Substitutions in a nanobody designed against an antibiotic biosynthesis monooxygenase

The target is an antibiotic biosynthesis monooxygenase from Hyphomicrobiales.

Target sequence: MPKFANVVTIEVAPGRRDQVVALLAAHKARLKSEPGTLQFEVLLPKDDDTKVLSFEMYRDAAAFEVHLNGASLAQLREETAGMVMKLHGVHCAVVD

Starting nanobody, numbered sequentially along the chain: QVQLQESGGGLVQAGGSLTLSCAVSGLKFSLLDLGWFRQAPGKEREFVAAIDKLFLLTYYTDSVKGRFTISRDNAKNTVFLQMNSLKPEDTAVYYCAAGRAFDVDDDDPALKYAYWGQGTQVTVSS

The two are predicted to dock like this:
Amino acid sequence: MPKFANVVTIEVAPGRRDQVVALLAAHKARLKSEPGTLQFEVLLPKDDDTKVLSFEMYRDAAAFEVHLNGASLAQLREETAGMVMKLHGVHCAVVD
Amino acid sequence: QVQLQESGGGLVQAGGSLTLSCAVSGLKFSLLDLGWFRQAPGKEREFVAAIDKLFLLTYYTDSVKGRFTISRDNAKNTVFLQMNSLKPEDTAVYYCAAGRAFDVDDDDPALKYAYWGQGTQVTVSS
Repeated sequence: MPKFANVVTIEVAPGRRDQVVALLAAHKARLKSEPGTLQFEVLLPKDDDTKVLSFEMYRDAAAFEVHLNGASLAQLREETAGMVMKLHGVHCAVVD
Repeated sequence: QVQLQESGGGLVQAGGSLTLSCAVSGLKFSLLDLGWFRQAPGKEREFVAAIDKLFLLTYYTDSVKGRFTISRDNAKNTVFLQMNSLKPEDTAVYYCAAGRAFDVDDDDPALKYAYWGQGTQVTVSS
């Protein structure tokens, strides 16, 4: 099964971006125990302080399902409650 | 074969409640963003509610905020719409929808959903 990327735009609540970034960084560190999650990067738009992006790469769809059902994402959902206003993700094929 | 099957519709008096369910098969449910849409007679289908797979963040059209609640149960492969304080203007066929992308700020959020149910009728009498 082909690997794919998920590019996520997260709109944060006013004044919460630093907290959301810290929680995403802790989440990234926990993902070292998810071998099917190949890469997870937290990105800050240089001219928009209302958003945080993540770039995520998975071995395949099964690995992404493991991530979605994983304990680290469940923890992140609880920790960020009330801090995320909107999000959207774009599933991308990886061009080799 | 992908199947989305709504249930729980019916006739209810204004002020009443209904719970809609949508069972999804033929896809990995946990990978899906999910939504509810409705279409009243003579009107275009409109967005009602959505829930994403990543943060389980919920979105609602303004006319249903505070009255409707979307939820999902990944173990049962089911998305729900709890409808409280129903009004005659909520009368419509309700459709569940599933897709891999989610963007409720799009001008036409229906474009993000590849799979649709057959619909269930909700009728709210005054």

All structures and binding outcomes here are computational predictions, and none has been measured experimentally.

The first variant makes the nanobody substitutions S30W and Y59F. S30, in CDR1, hydrogen-bonds to target E65, while Y59, in CDR2, rests against target K86 and hydrogen-bonds to the backbone of target L87. Predicted binding is greatly reduced, and no reliable binding arrangement emerges. Tryptophan may be too bulky at 30, and phenylalanine lacks the tyrosine hydroxyl, but the two effects cannot be separated.

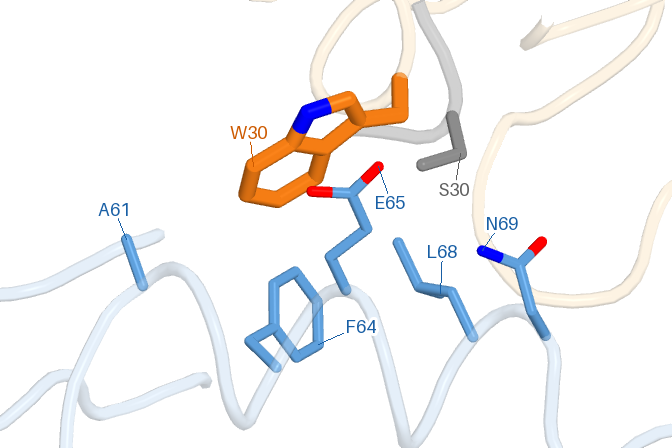
S30W beside target E65, L68 and N69, with the old side chain in gray, the new one in orange and target residues in blue. Each close-up shows one of several predicted models, with close polar atoms joined by dashes; some don't hold up in repeat predictions, and the text doesn't count them.

The next variant combines S30L, L57I and D105W. S30 bonds to target E65, L57 lies against target V84, K86 and L87, and D105, in CDR3, has no stable contact. Predicted binding is essentially unchanged. L30 meets target E65, L68 and N69, I57 keeps only V84, and W105 remains unengaged. Added packing at 30 may offset the losses. The starting design remains the best so far.

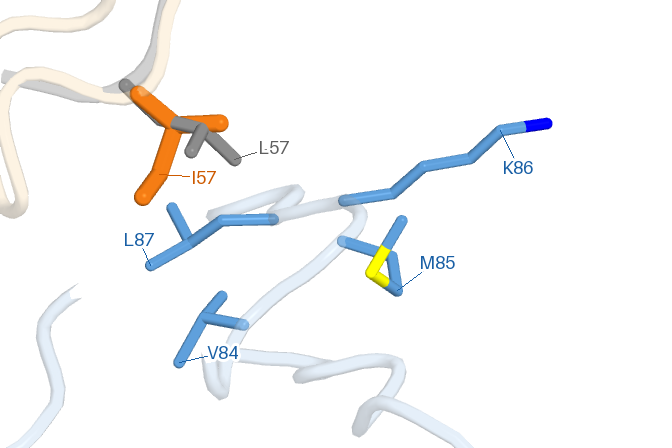
L57I near target V84, K86 and L87.

D52Q and R100S come next. D52 contacts target L87, and R100 has no consistent partner. The variant underperforms in silico. Q52 adds a hydrogen bond to the L87 backbone, S100 grazes target H91, and nanobody F102 and V104 engage target H88 and K86. However, nanobody K53 leaves target L68, and nanobody L54 loses its backbone hydrogen bond to target R77. The longer glutamine may displace CDR2 at a cost that exceeds the gains.

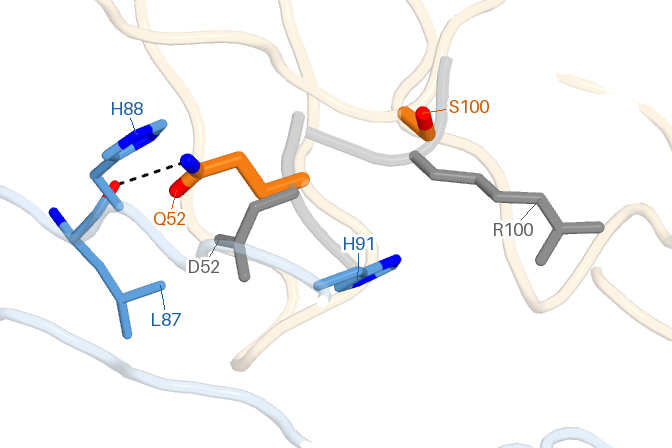
D52Q and R100S with target L87, H88 and H91.

L57D and Y59I replace the two residues lying along the target strand that carries K86 and L87. The predicted effect is strongly negative, and the nanobody's placement becomes uncertain. Aspartate probably suits the nonpolar V84 and L87 poorly, and an isoleucine side chain cannot form a hydrogen bond.

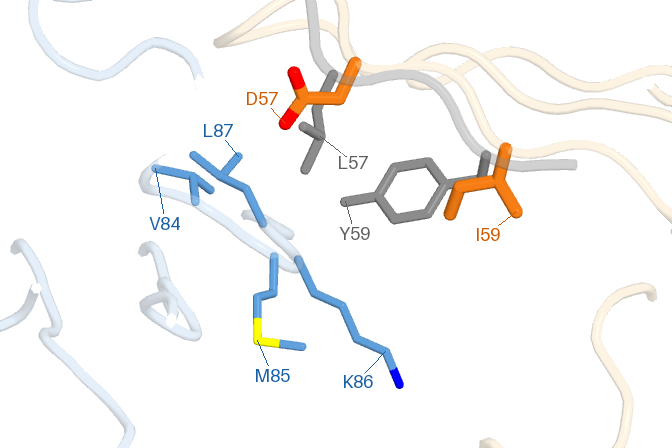
L57D and Y59I with target V84, K86 and L87.

Another variant pairs L54I with Y59R. L54 sits against target V8 and L87 and bonds through its backbone to target R77, while Y59 holds target K86 and L87. The pair is predicted to weaken binding. I54 keeps R77 and L87 but loses V8, and R59 finds no lasting contact, although nanobody F55 gains target I10. Isoleucine branches close to the backbone and may not reach as deeply, while arginine brings a like charge toward K86.

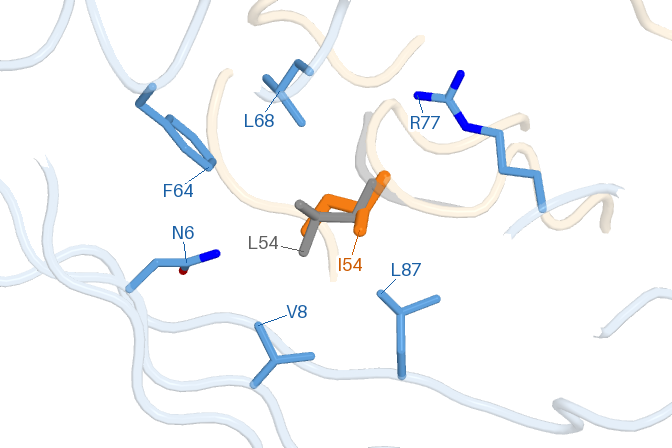
L54I among target V8, R77 and L87.

S30Y and D105N alter the serine bonded to target E65 and the unengaged CDR3 aspartate. This variant is predicted to bind far more weakly and has no well-defined pose. Together with the tryptophan and leucine results, this suggests that position 30 accepts a medium-sized side chain but not a large ring, although D105N may contribute.

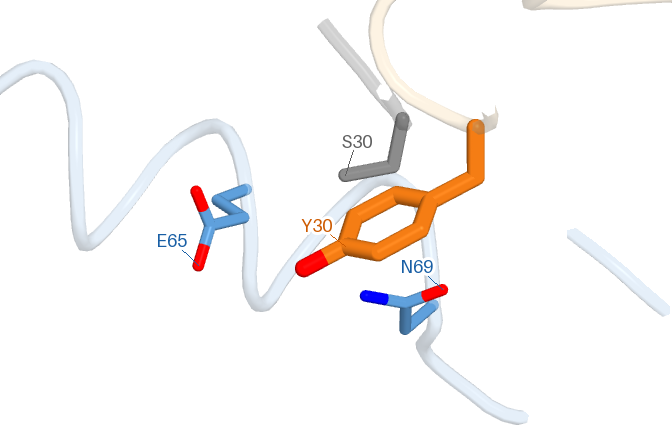
S30Y beside target E65 and N69.

F55L and L57V both fall in CDR2. F55 occupies the nonpolar patch of target L76, V84 and L87, and L57 touches target V84, K86 and L87. Predicted binding is improved. L55 retains L76 and L87, V57 retains V84 and L87, and nanobody S30 loses its bond to target E65. No added contact explains the gain, though smaller nonpolar side chains may let the loop settle more comfortably. Both substitutions are carried forward in the best design so far.

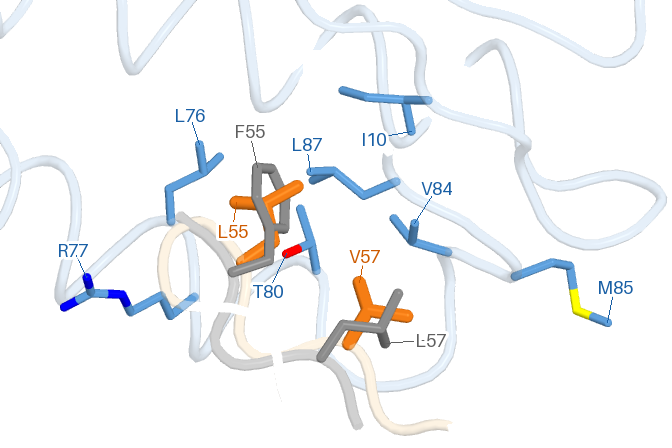
F55L and L57V with target L76, V84 and L87.

On this background, V57G and D103E change the valine against target V84 and L87 and an aspartate that now touches target H88. Predicted binding is sharply reduced, with no dependable model of the complex. Glycine removes a nonpolar side chain and makes the backbone more flexible, a plausible cause, but the longer acid at 103 could also interfere.

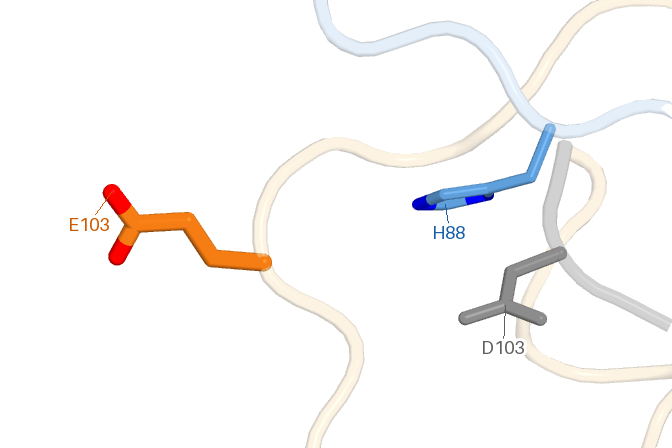
D103E near target H88, with the variant overlaid on the earlier design's pose.

L54I is next paired with Y59A. L54 contacts target V8, R77 and L87, and Y59 contacts target K86 and L87. The variant underperforms the best design so far in silico. I54 again loses V8, and A59 makes no stable contact. Since alanine is uncharged, repulsion from K86 is not needed to explain a decline. Lost packing and the missing hydrogen bond are likelier common causes.

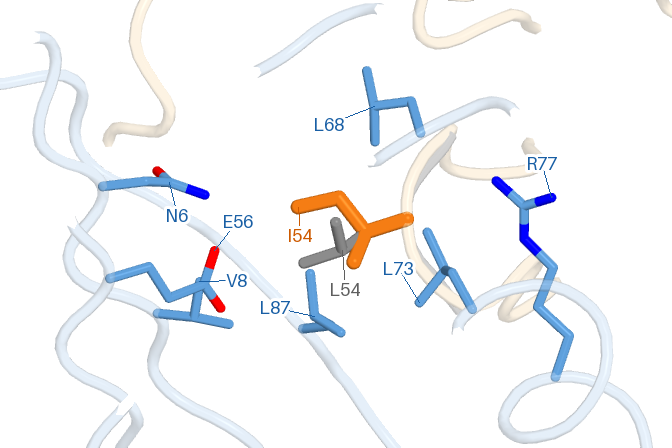
L54I near target V8, R77 and L87.

R100T and A101S change adjacent CDR3 residues, neither of which has a consistent target contact. The predicted effect is positive. T100 only brushes target H91, and S101 only brushes target H88, which does little to explain the result. Small polar residues may suit the loop's shape beside these histidines. Both substitutions join the best design so far.

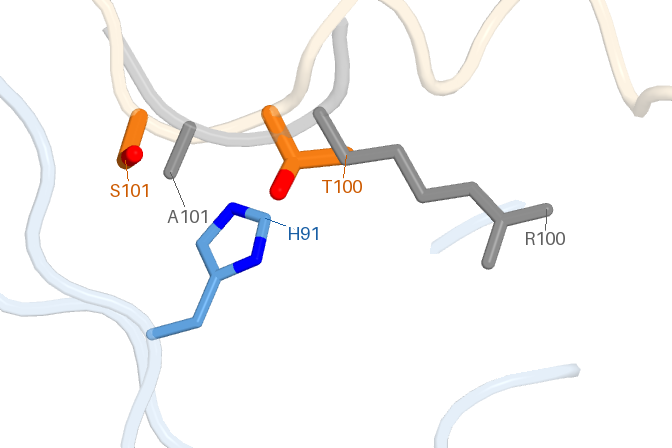
A101S and R100T near target H91.

The following variant combines K28F, V57L and T100R. K28 forms a salt bridge with target E65, V57 touches target V84, and T100 lies at the edge of target H91. It is predicted to bind more weakly. F28 still touches E65 but cannot pair with its charge, and nanobody L31 leaves target L68. Several contacts appear, including L57 with target K86 and a backbone hydrogen bond from R100 to H91. The lost salt bridge may outweigh them, but the variant also reverses parts of two earlier favorable pairs.

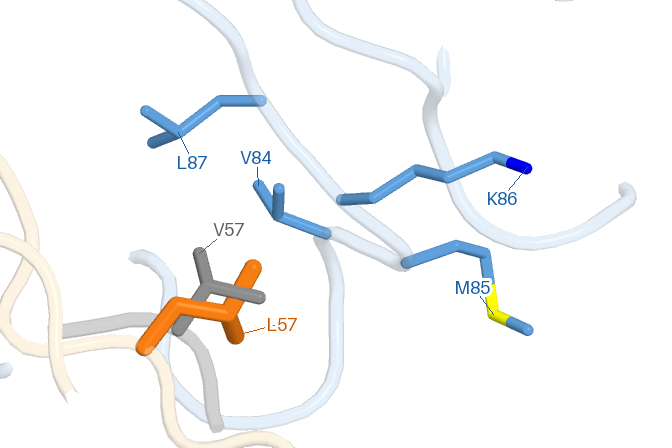
V57L beside target V84, K86 and L87.

Y59E and V104Q replace two residues that flank target K86, with Y59 also bonded to the target L87 backbone. Predicted binding is reduced. E59 touches K86 without forming a salt bridge and loses the L87 bond, while Q104 only skims target H88. Three nanobody residues also lose polar links present in the best design so far: S30 to target N69, the F102 backbone to H88, and the D105 salt bridge to K86. Opposite charge alone appears to be a poor substitute for the tyrosine.

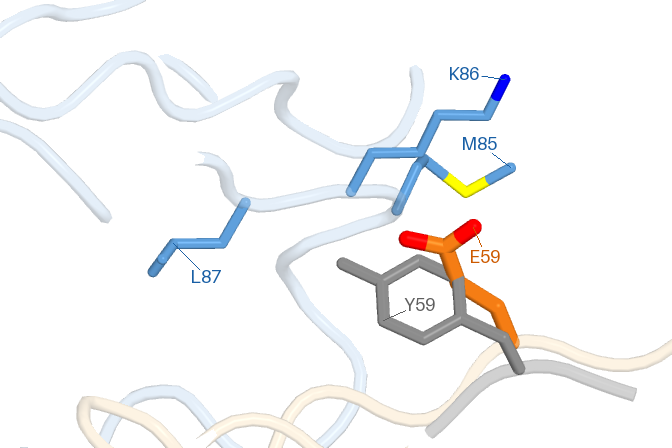
Y59E with target M85, K86 and L87.

L55I and S101D alter the leucine against target L76 and L87 and the serine near target H88. The combination is predicted to weaken binding severely, leaving the pose unresolved. The patch may fit isoleucine's branching less well than leucine or phenylalanine, or an added acid may disturb the already acidic CDR3.

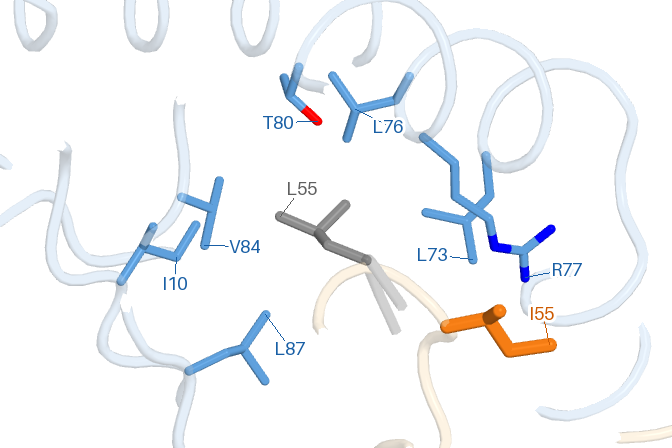
L55I among target L76, V84 and L87.

S30R is then combined with Y59F. S30 hydrogen-bonds to target N69, and Y59 engages target K86 and L87. The predicted effect is strongly negative. R30 preserves the N69 bond, but F59 loses both partners and only grazes target M85, and nanobody F102 loses its bond to target H88. Minor CDR2 gains do not compensate. Both Y59F variants fare very poorly, which points to the hydroxyl, although both also enlarge residue 30.

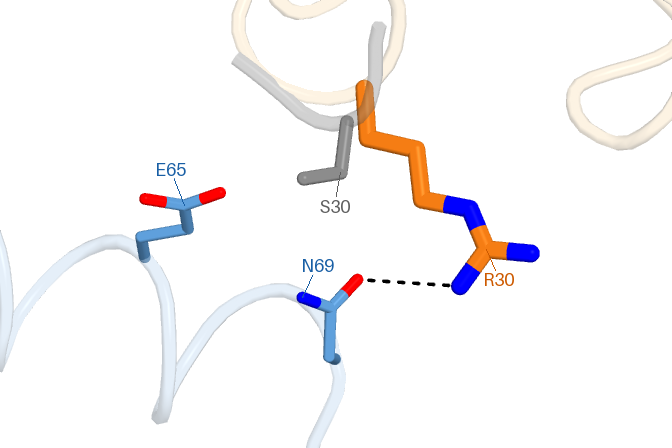
S30R beside target E65 and N69.

L54R, L55E and F102D make up another variant. L54 nestles against target V8, F64 and L87 and bonds to target R77, L55 contacts target L76 and L87, and the F102 backbone bonds to target H88. Predicted binding is greatly reduced, and no credible pose remains. Burying charges in the nonpolar patch is probably costly, though F102D may add to the loss.

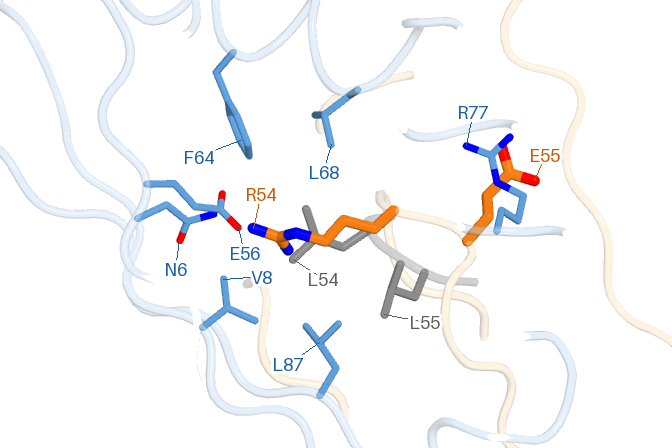
L54R and L55E among target V8, F64, R77 and L87.

The next variant introduces L56F, D103N and V104I, at residues that lie against target R77, H88 and K86, respectively. It outperforms the best design so far in silico. Each new residue keeps the same partner, so any explanation is tentative. Phenylalanine may stack on the arginine, asparagine reduces the loop's negative charge, and isoleucine may cover more of the lysine's hydrocarbon chain. All three are carried forward.

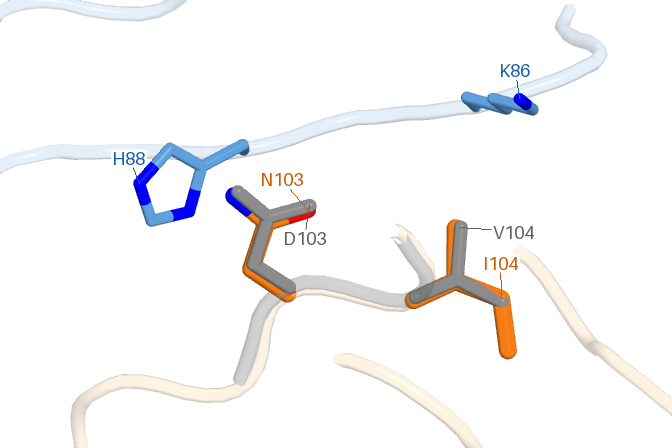
D103N and V104I with target K86 and H88.

K28R, Y59R and N103S change the salt-bridge partner of target E65, the tyrosine at target K86 and L87, and the asparagine against target H88. This variant is predicted to bind more weakly. R28 maintains the salt bridge, whereas R59 again has no stable contact and S103 only lightly touches target H88 and G89. Loss of the tyrosine is the likeliest cause, with looser contact at 103 possibly contributing.

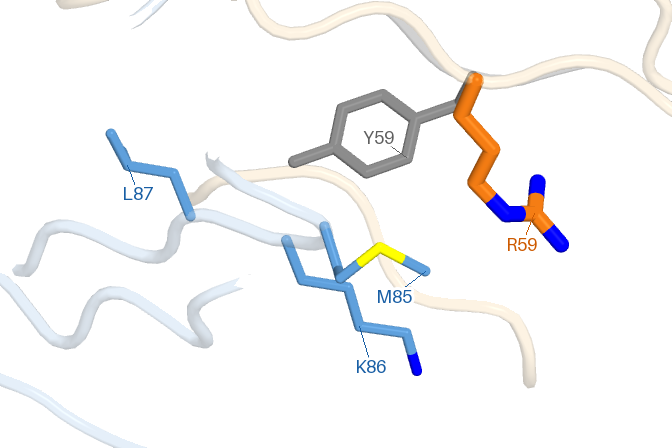
Y59R near target M85, K86 and L87.

L55K and N103D replace the leucine against target L76 and L87 and the asparagine against target H88. Predicted binding is drastically reduced, and the nanobody cannot be placed reliably. Earlier designs hold their pose with D103, so the charged lysine in the nonpolar patch is the more probable cause.

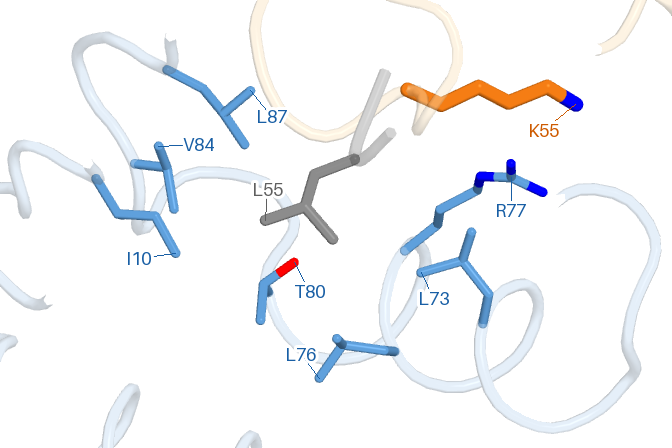
L55K near target L76, V84 and L87, with the variant overlaid on the earlier design's pose.

The best design overall carries F55L, L56F, L57V, R100T, A101S, D103N and V104I. It is predicted to bind far more tightly than the starting nanobody, and its interface is modelled with confidence.

Final sequence: QVQLQESGGGLVQAGGSLTLSCAVSGLKFSLLDLGWFRQAPGKEREFVAAIDKLLFVTYYTDSVKGRFTISRDNAKNTVFLQMNSLKPEDTAVYYCAAGTSFNIDDDDPALKYAYWGQGTQVTVSS

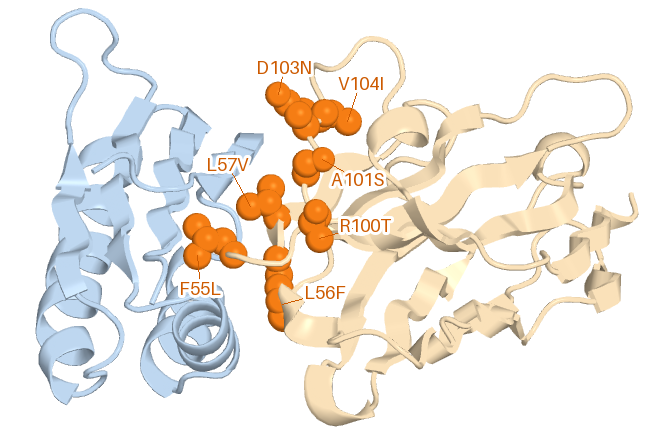
The final complex, with the target in pale blue, the nanobody in pale orange and side chains that differ from the start as orange spheres.

The predictions favor a nonpolar CDR2 against target V8, F64, L76, V84 and L87, with leucines at nanobody positions 54 and 55 and valine at 57. Nanobody F56 lies on target R77, while K53 hydrogen-bonds to target R77 and H91. Tyrosine is favored at 59, where it packs against target K86 and bonds to the L87 backbone, and every variant that replaces it underperforms in silico. In CDR1, the favored pattern is a positive charge at 28 for target E65, a modest side chain at 30 near target N69, and leucine at 31 against the target helix. In CDR3, it is small polar residues at 100 and 101, F102 and N103 at target H88, and I104 and D105 at target K86.

The predictions disfavor charges at 54, 55 and 57, isoleucine at 54 or 55, glycine at 57, large rings at 30 and added acids at 101 or 102. Every variant changes several residues, so these preferences are inferred from combinations.